An arginine on a loop of dihydrofolate reductase from Eubacteriales stands at the edge of the site studied here, among other basic side chains that border a patch of leucines and phenylalanines. The binder is a 69-residue minibinder with three helices. Every structure and binding outcome below comes from computational prediction, and none has been measured.

Target sequence: MRSDLILIASADKNWAIGNENKLLKRIPEDLKRFSGFTRGNIIVVGRKTLESFKDKKPLPKRINVVMTRNDNYTCDETVIAHDIDELARVLDKYEQEIYVCGGEQIYRQLLPYCNRALITQIDEVFQADAYLPNFDNAPGWSKTYVGEWQESTSGVRFRYVDYSKTGDSSVS

Starting binder: YLSPAEELRRRIRRAERFMEAYFKNPSEENKRRVERQVKRVEKALEKSRDPEVNRKADEIIDVYELMFP

Predicted complex (target, then binder):
Amino acid sequence: MRSDLILIASADKNWAIGNENKLLKRIPEDLKRFSGFTRGNIIVVGRKTLESFKDKKPLPKRINVVMTRNDNYTCDETVIAHDIDELARVLDKYEQEIYVCGGEQIYRQLLPYCNRALITQIDEVFQADAYLPNFDNAPGWSKTYVGEWQESTSGVRFRYVDYSKTGDSSVS
Amino acid sequence: YLSPAEELRRRIRRAERFMEAYFKNPSEENKRRVERQVKRVEKALEKSRDPEVNRKADEIIDVYELMFP
Repeated sequence: MRSDLILIASADKNWAIGNENKLLKRIPEDLKRFSGFTRGNIIVVGRKTLESFKDKKPLPKRINVVMTRNDNYTCDETVIAHDIDELARVLDKYEQEIYVCGGEQIYRQLLPYCNRALITQIDEVFQADAYLPNFDNAPGWSKTYVGEWQESTSGVRFRYVDYSKTGDSSVS
Repeated sequence: YLSPAEELRRRIRRAERFMEAYFKNPSEENKRRVERQVKRVEKALEKSRDPEVNRKADEIIDVYELMFP
């Protein structure tokens, strides 16, 4: 498995990322940022996250890798991986950056292989049923960038916060 | 007279204004307005050869793909 996966997510003050398979808040500035990072690269998503995209179709102009246990699942213009070993073989074919885009179970499974987390922090608390770990308290992770608070067109404050896995892992 | 790239840039700016209006006031009418403008961006993108303007158009199309579940 590549060890340079990049987690990208928006999260509220409680590290919530979703409710009923939907984003908590669509922030136009964040959608634009997501596009900028992922276009021309690889995204790794769970089936439910892909099905939340417009018309349940992959996002254009990037490689969409879908993780699902369902051996019968198909989706045109995607690459399907059914487990971590298959995903590792798929990703090993590429040189591009790899963005882990959720949902919660995919973040949980792939976090051990991420070395960066690009978080859009939303200055609100929403009703939610899906969460990330708190990277401020996560062993082996450190904050490497904190952007200024911004007002979104959609009416919430947000900022960008980057985390990196510490370069000197305490596990030898 | 506008070059293909200048026409695309004009369409991008218009689509951005309609997207902003939708985020401030989500409605079916504003959604349809966004959809129509993005279609115009896609059409203008076919004719433009300017990599920078084309990248901005692609970004707008991506945002559109993510705006509506």

That arginine is target R39, which begins in salt bridges with binder D58 and D62 on helix 3. Further along the helix, binder V63 rests on target L31 and K32, and binder L66 sits among target L31, F34, F53 and L59. Helix 1 of the binder reaches target R26, P28 and T153. Each round is compared with the parent, the best design up to that point.

## Round 1: K24R/D58Y

The binder takes K24R in helix 1 and D58Y in helix 3, and the predicted effect is positive. Binder position 24 touches target T153 as either lysine or arginine. At binder position 58, the aspartate's salt bridge and backbone hydrogen bond to target R39 give way to a tyrosine lying against target R39 and K61. Elsewhere, binder E16 gains a salt bridge with target K32, while binder D62 loses its bridge to target R39.

An aromatic ring can pair well with long basic side chains, but the substitutions arrive together, so neither can take the credit. Both are carried forward.

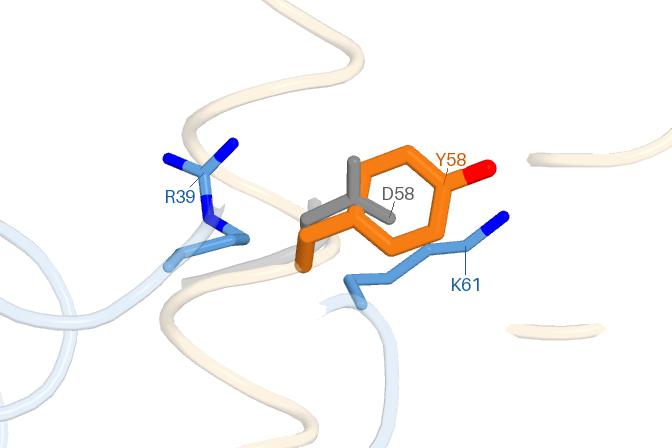
Binder D58Y beside target R39 and K61, with the old side chain in gray, the new one in orange and target residues in blue. In every panel, a dashed line is a polar contact in that particular model; a bond that most other predictions lack is treated as absent in the text.

## Round 2: F23N/E59S

F23N in helix 1 and E59S in helix 3 have a neutral predicted effect. Binder F23 leans on target P28, whereas N23 hydrogen bonds to target T153. Binder E59 lies against target K32, which the shorter serine only grazes.

Binder M67 settles onto target R26, P28 and L31, but binder E20 and R24 leave target T153, and the bridge from binder E16 to target K32 disappears. These gains and losses may cancel. The parent stays.

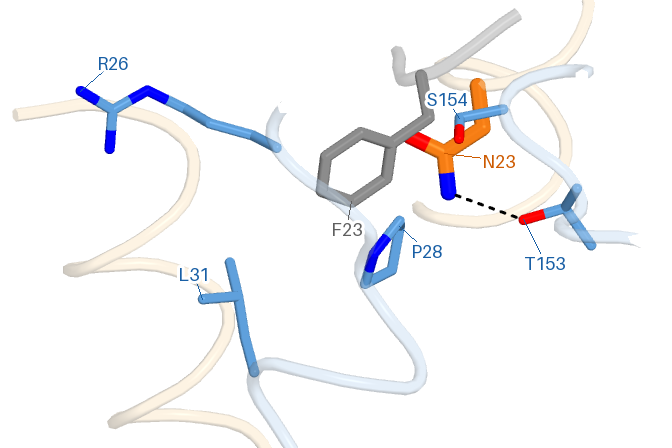
Binder F23N with target R26, P28, L31, T153 and S154.

## Round 3: D62Q/M67D

For D62Q in helix 3 with M67D in the following loop, the predicted effect is strongly negative. In the parent, binder D62 hydrogen bonds to target S35 and pairs with target R62, while binder M67 brushes target R26 and L31. The variant cannot be placed reliably, so its contacts are unknown.

Glutamine removes the charge needed for a salt bridge, and the new aspartate could bring a charge near the hydrophobic target L31. Either or both might be responsible, and neither is kept.

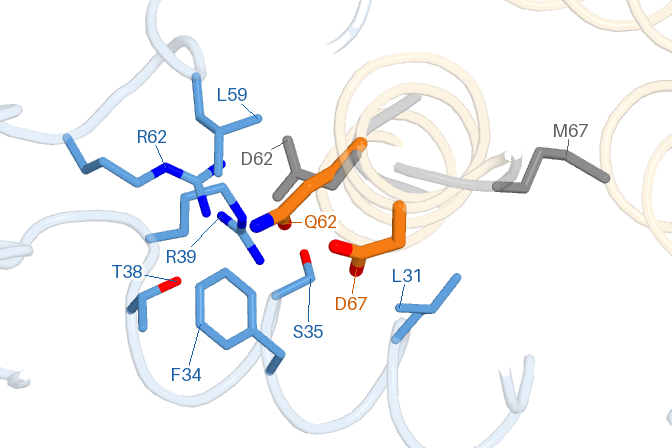
Binder D62Q/M67D laid onto the parent's pose, with target L31, F34, S35, R39, L59 and R62.

## Round 4: E59M

E59M in helix 3 leaves predicted binding about where it was. Methionine lies against target K32 as the glutamate does, and binder E20 loses touch with target T153. A negative charge seems dispensable at this binder position, despite the neighbouring lysine. The parent keeps E59.

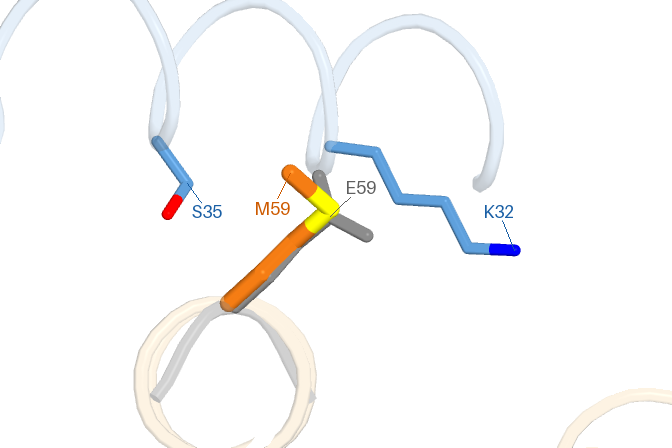
Binder E59M next to target K32 and S35.

## Round 5: E65L

Near the end of helix 3, E65L has a positive predicted effect. Both residues touch target K54 and share a backbone-to-backbone hydrogen bond with it, but leucine also reaches target L59 and P60. Binder P69 picks up target R26, and binder R24 slips off target T153.

The benefit could come from the added nonpolar contact, from removing the glutamate, or from a shift in the binder's tail. L65 joins the parent.

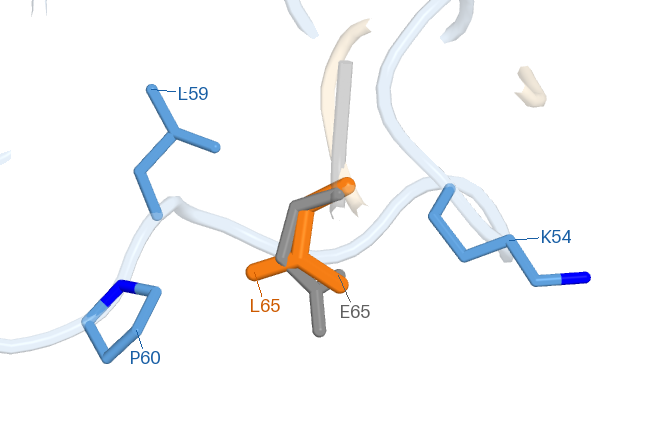
Binder E65L with target K54, L59 and P60.

## Round 6: V63D

The predicted effect of V63D in helix 3 is negative by a wide margin. Binder V63 nestles against target L31 and K32, and with aspartate there the complex has no dependable arrangement. Pressing a carboxylate against a leucine probably costs more in lost hydration than the nearby lysine can repay. Valine stays.

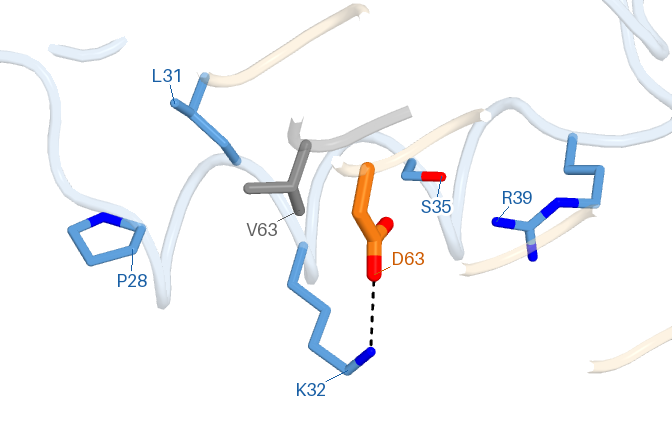
Binder V63D among target P28, L31, K32, S35 and R39.

## Round 7: D62Y

D62Y, also in helix 3, gives a strongly negative predicted effect. The binder's aspartate holds target S35 by a hydrogen bond and target R62 by a salt bridge, whereas the tyrosine variant yields no trustworthy binding geometry. This time the change at binder position 62 is isolated. The spot appears to need a small acidic side chain, which would also fit round 3. The substitution is dropped.

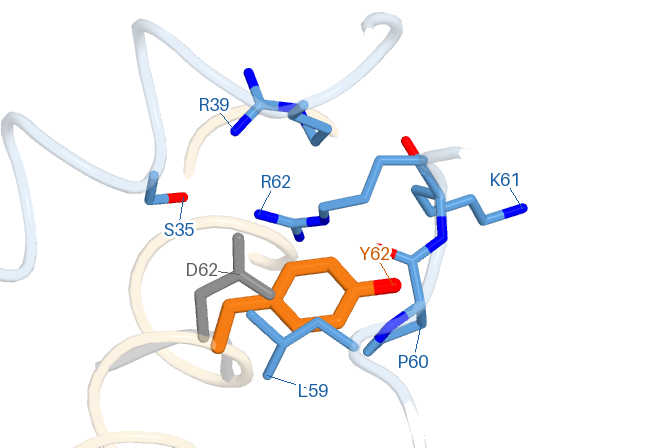
Binder D62Y laid onto the parent's pose, with target S35, R39, L59, P60, K61 and R62.

## Round 8: F23S/L65S

Serines enter helices 1 and 3 as F23S/L65S, and the predicted effect is neutral. Binder position 23 trades target P28 for target T153 and S154. Binder S65 keeps the main-chain hydrogen bond with target K54 but gives up the leucine's packing against target K54, L59 and P60. Binder M67 moves onto target P28.

A neutral pair can mean that both substitutions are harmless or that they offset each other. The parent is unchanged.

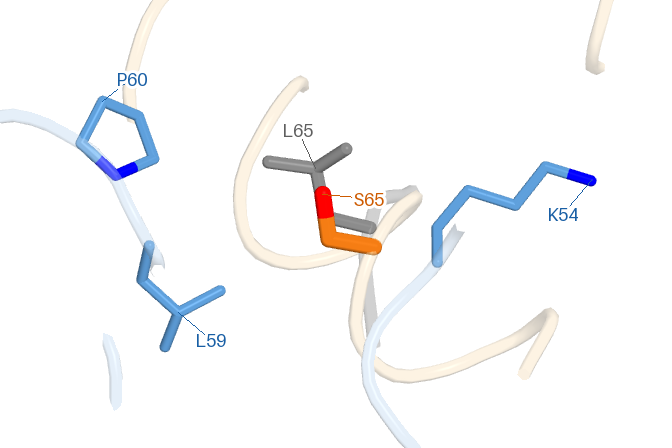
Binder L65S beside target K54, L59 and P60.

## Round 9: R55D

R55D reverses a charge in helix 3, with a positive predicted effect. Binder R55 sits close to target R39, one positive charge facing another. D55 instead forms a salt bridge and a backbone hydrogen bond with that arginine. Turning repulsion into attraction is the likely explanation, especially as no other contact changes. D55 is carried forward.

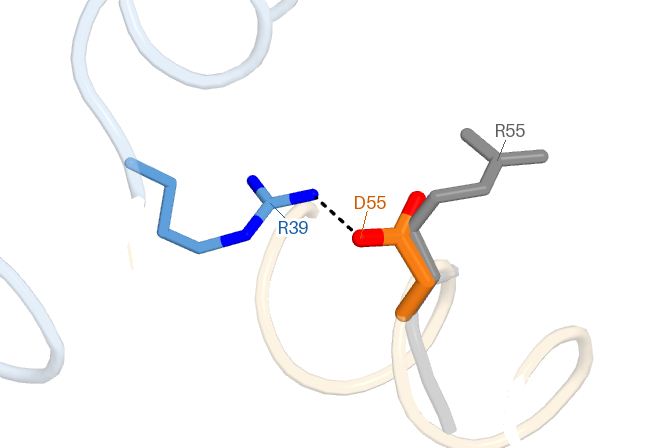
Binder R55D and target R39.

## Round 10: E59K

With E59K in helix 3, the predicted effect is negative. Binder E59 rests against target K32, but the lysine only skims target K32, S35, G36 and R39. The salt bridge from binder D62 to target R39, present again in this parent, is lost.

Methionine is tolerated at binder position 59, as is serine alongside F23N. The trouble is therefore probably the positive charge near target K32 and R39, more than the missing acid. E59 remains.

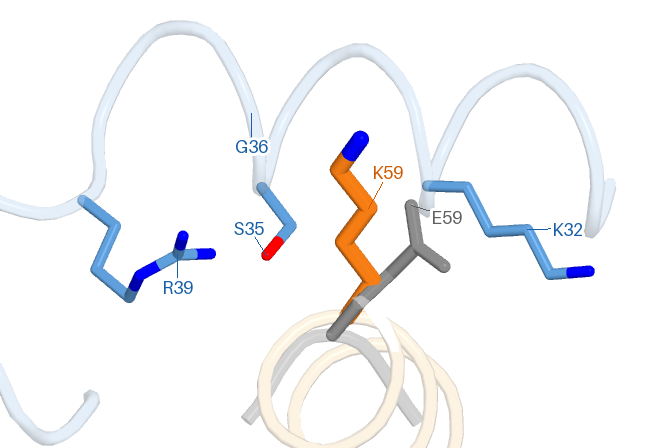
Binder E59K with target K32, S35, G36 and R39.

## Round 11: L65S

L65S returns on its own in helix 3, and its predicted effect is positive. Serine preserves the backbone-to-backbone hydrogen bond with target K54 while shedding the leucine's contacts with target K54, L59 and P60. In the binder's tail, F68 gains a backbone hydrogen bond to target R26.

Leucine improves on glutamate and serine now improves on leucine, so nonpolar packing is unlikely to be what this position needs. A small neutral residue may let the tail settle better. The neutral result in round 8 could reflect a cost from F23S, although that parent also lacks D55. The new parent carries S65.

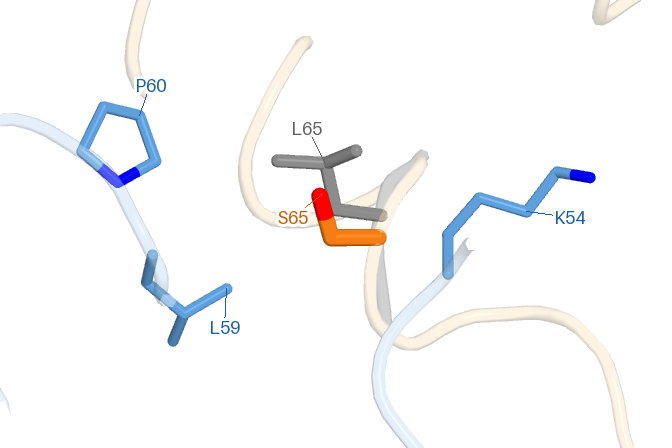
Binder L65S shown with target K54, L59 and P60.

## Round 12: E59K

Repeated on the parent with S65, E59K has a strongly negative predicted effect. The glutamate's contact with target K32 vanishes, and the lysine makes only glancing contact with target S35 and G36. Binder D62 again loses its salt bridge to target R39.

The repeat supports the idea that this basic part of the target repels a positive side chain, though the contacts do not clearly explain the larger penalty. The variant is set aside.

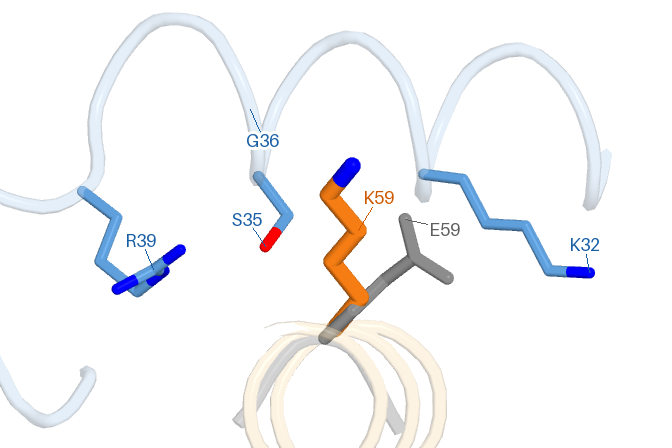
Binder E59K near target K32, S35, G36 and R39.

## Round 13: E35V

In helix 2, E35V makes no appreciable difference to predicted binding. Binder E35 forms a salt bridge with target K54, and valine has no consistent contact with the target. The bridge apparently contributes little, as is common for charge pairs open to water. The parent retains E35.

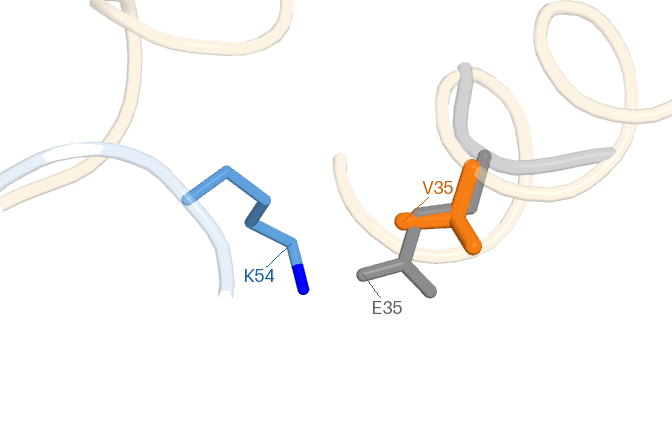
Binder E35V and target K54.

## Round 14: F23D

The helix 1 substitution F23D has a negative predicted effect. The phenylalanine lies across target P28 and T153, which aspartate scarcely reaches. Binder R24 loses target T153, binder F68 loses its hydrogen bond to target R26, and binder K31 comes close to the like-charged target K54.

Asparagine and serine at binder position 23 appear in neutral pairs, so loss of the ring may be only part of the cost. A charge beside the target's proline may also fit poorly. F23 stays.

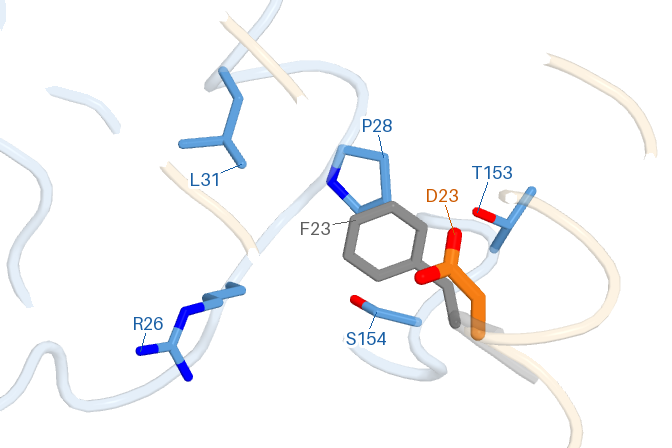
Binder F23D with target R26, P28, L31, T153 and S154.

## Round 15: R24K

R24K restores the starting residue in helix 1, and the predicted effect is neutral. Either side chain touches target T153, so these long basic residues seem interchangeable here. This hints that K24R contributes little in round 1, although the binder has changed since. The parent keeps R24.

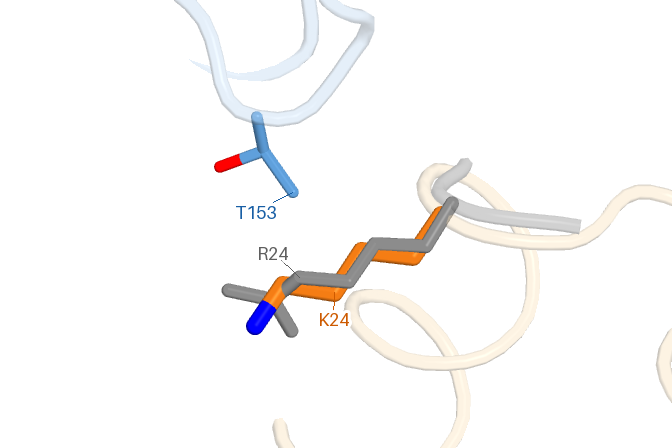
Binder R24K beside target T153.

## Round 16: F23N/F68D

Combining F23N in helix 1 with F68D in the tail gives a large negative predicted effect. Binder N23 holds on to target P28 but lacks the phenylalanine's contact with target T153, which binder R24 also loses. Binder F68 has a backbone hydrogen bond to target R26, whereas D68 hardly meets that arginine and forms no salt bridge.

Because F23N is tolerated in round 2, suspicion falls on F68D or on the loss of both rings together, but neither substitution is isolated. Both are discarded.

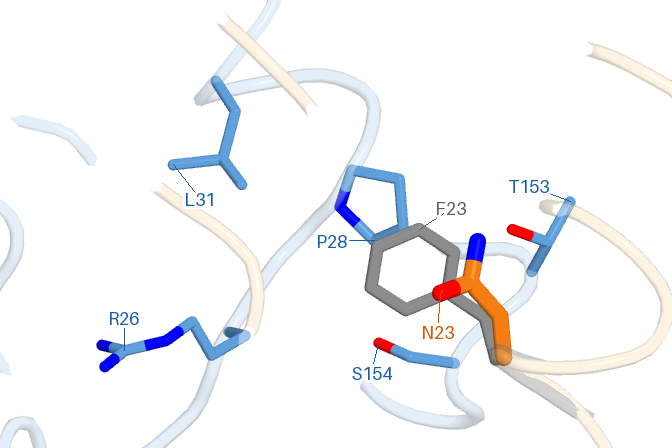
Binder F23N among target R26, P28, L31, T153 and S154.

## Round 17: Y58D

Y58D brings back the starting aspartate in helix 3, with an essentially neutral predicted effect. Both residues lie against target R39 and K61, and aspartate adds a salt bridge to target K61. Aromatic contact and charge pairing may be comparable ways to meet these basic residues.

Neither substitution from round 1 proves necessary when reverted singly in this parent, so the source of that early gain remains unresolved. Y58 stays.

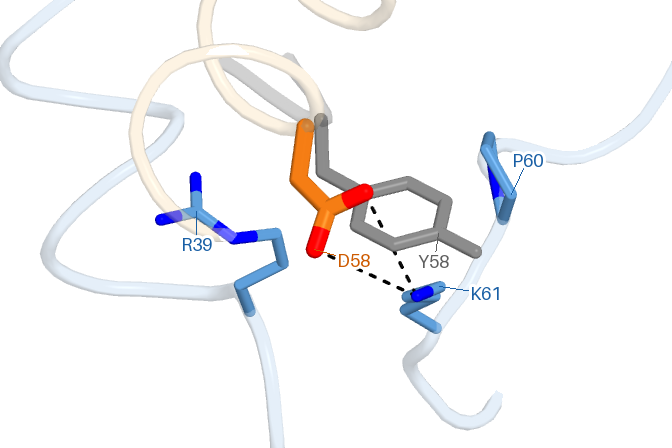
Binder Y58D with target R39, P60 and K61.

## The final design and what the target favors

The best design is the parent established in round 11, which carries K24R/R55D/D58Y/E65S relative to the start. Its predicted binding is far better than that of the starting binder, and its interface is modelled with confidence.

Final binder: YLSPAEELRRRIRRAERFMEAYFRNPSEENKRRVERQVKRVEKALEKSRDPEVNDKAYEIIDVYSLMFP

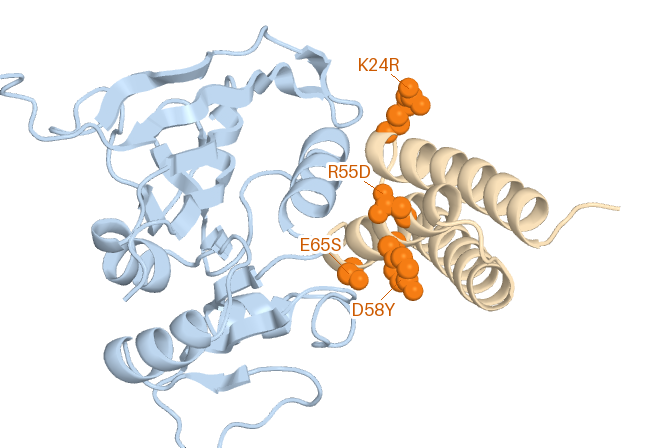
The whole final complex, with the target in pale blue, the binder in pale orange and the side chains that differ from the start as orange spheres.

The predictions favor an interface carried by binder helix 3, with acids facing the target's arginines and nonpolar residues on its hydrophobic patch. Binder D55 pairs with target R39, and binder D62 engages target S35, R39 and R62. Binder V63 supplies a nonpolar surface for target L31 and K32. Binder L66 contacts target L31, F34, F53 and L59 in both the starting and final designs, though no substitution tests it.

At binder position 65, where the hydrogen bond to target K54 comes from the backbone, a small neutral serine fares best. Phenylalanine is the safest choice seen at binder positions 23 and 68, near target P28 and R26 respectively. Other binder positions are more permissive: 24 accepts lysine or arginine, 35 glutamate or valine, 58 tyrosine or aspartate, and 59 glutamate or methionine.

The predictions disfavor a positive charge at binder position 55 or 59, replacement of binder D62, and aspartate at binder position 23 or 63. Aspartate at binder position 67 or 68 is also suspect, though each is tested only in a pair. Basic as this site is, an added acid appears to help where it directly meets a positive side chain and to hurt where it displaces a close nonpolar contact.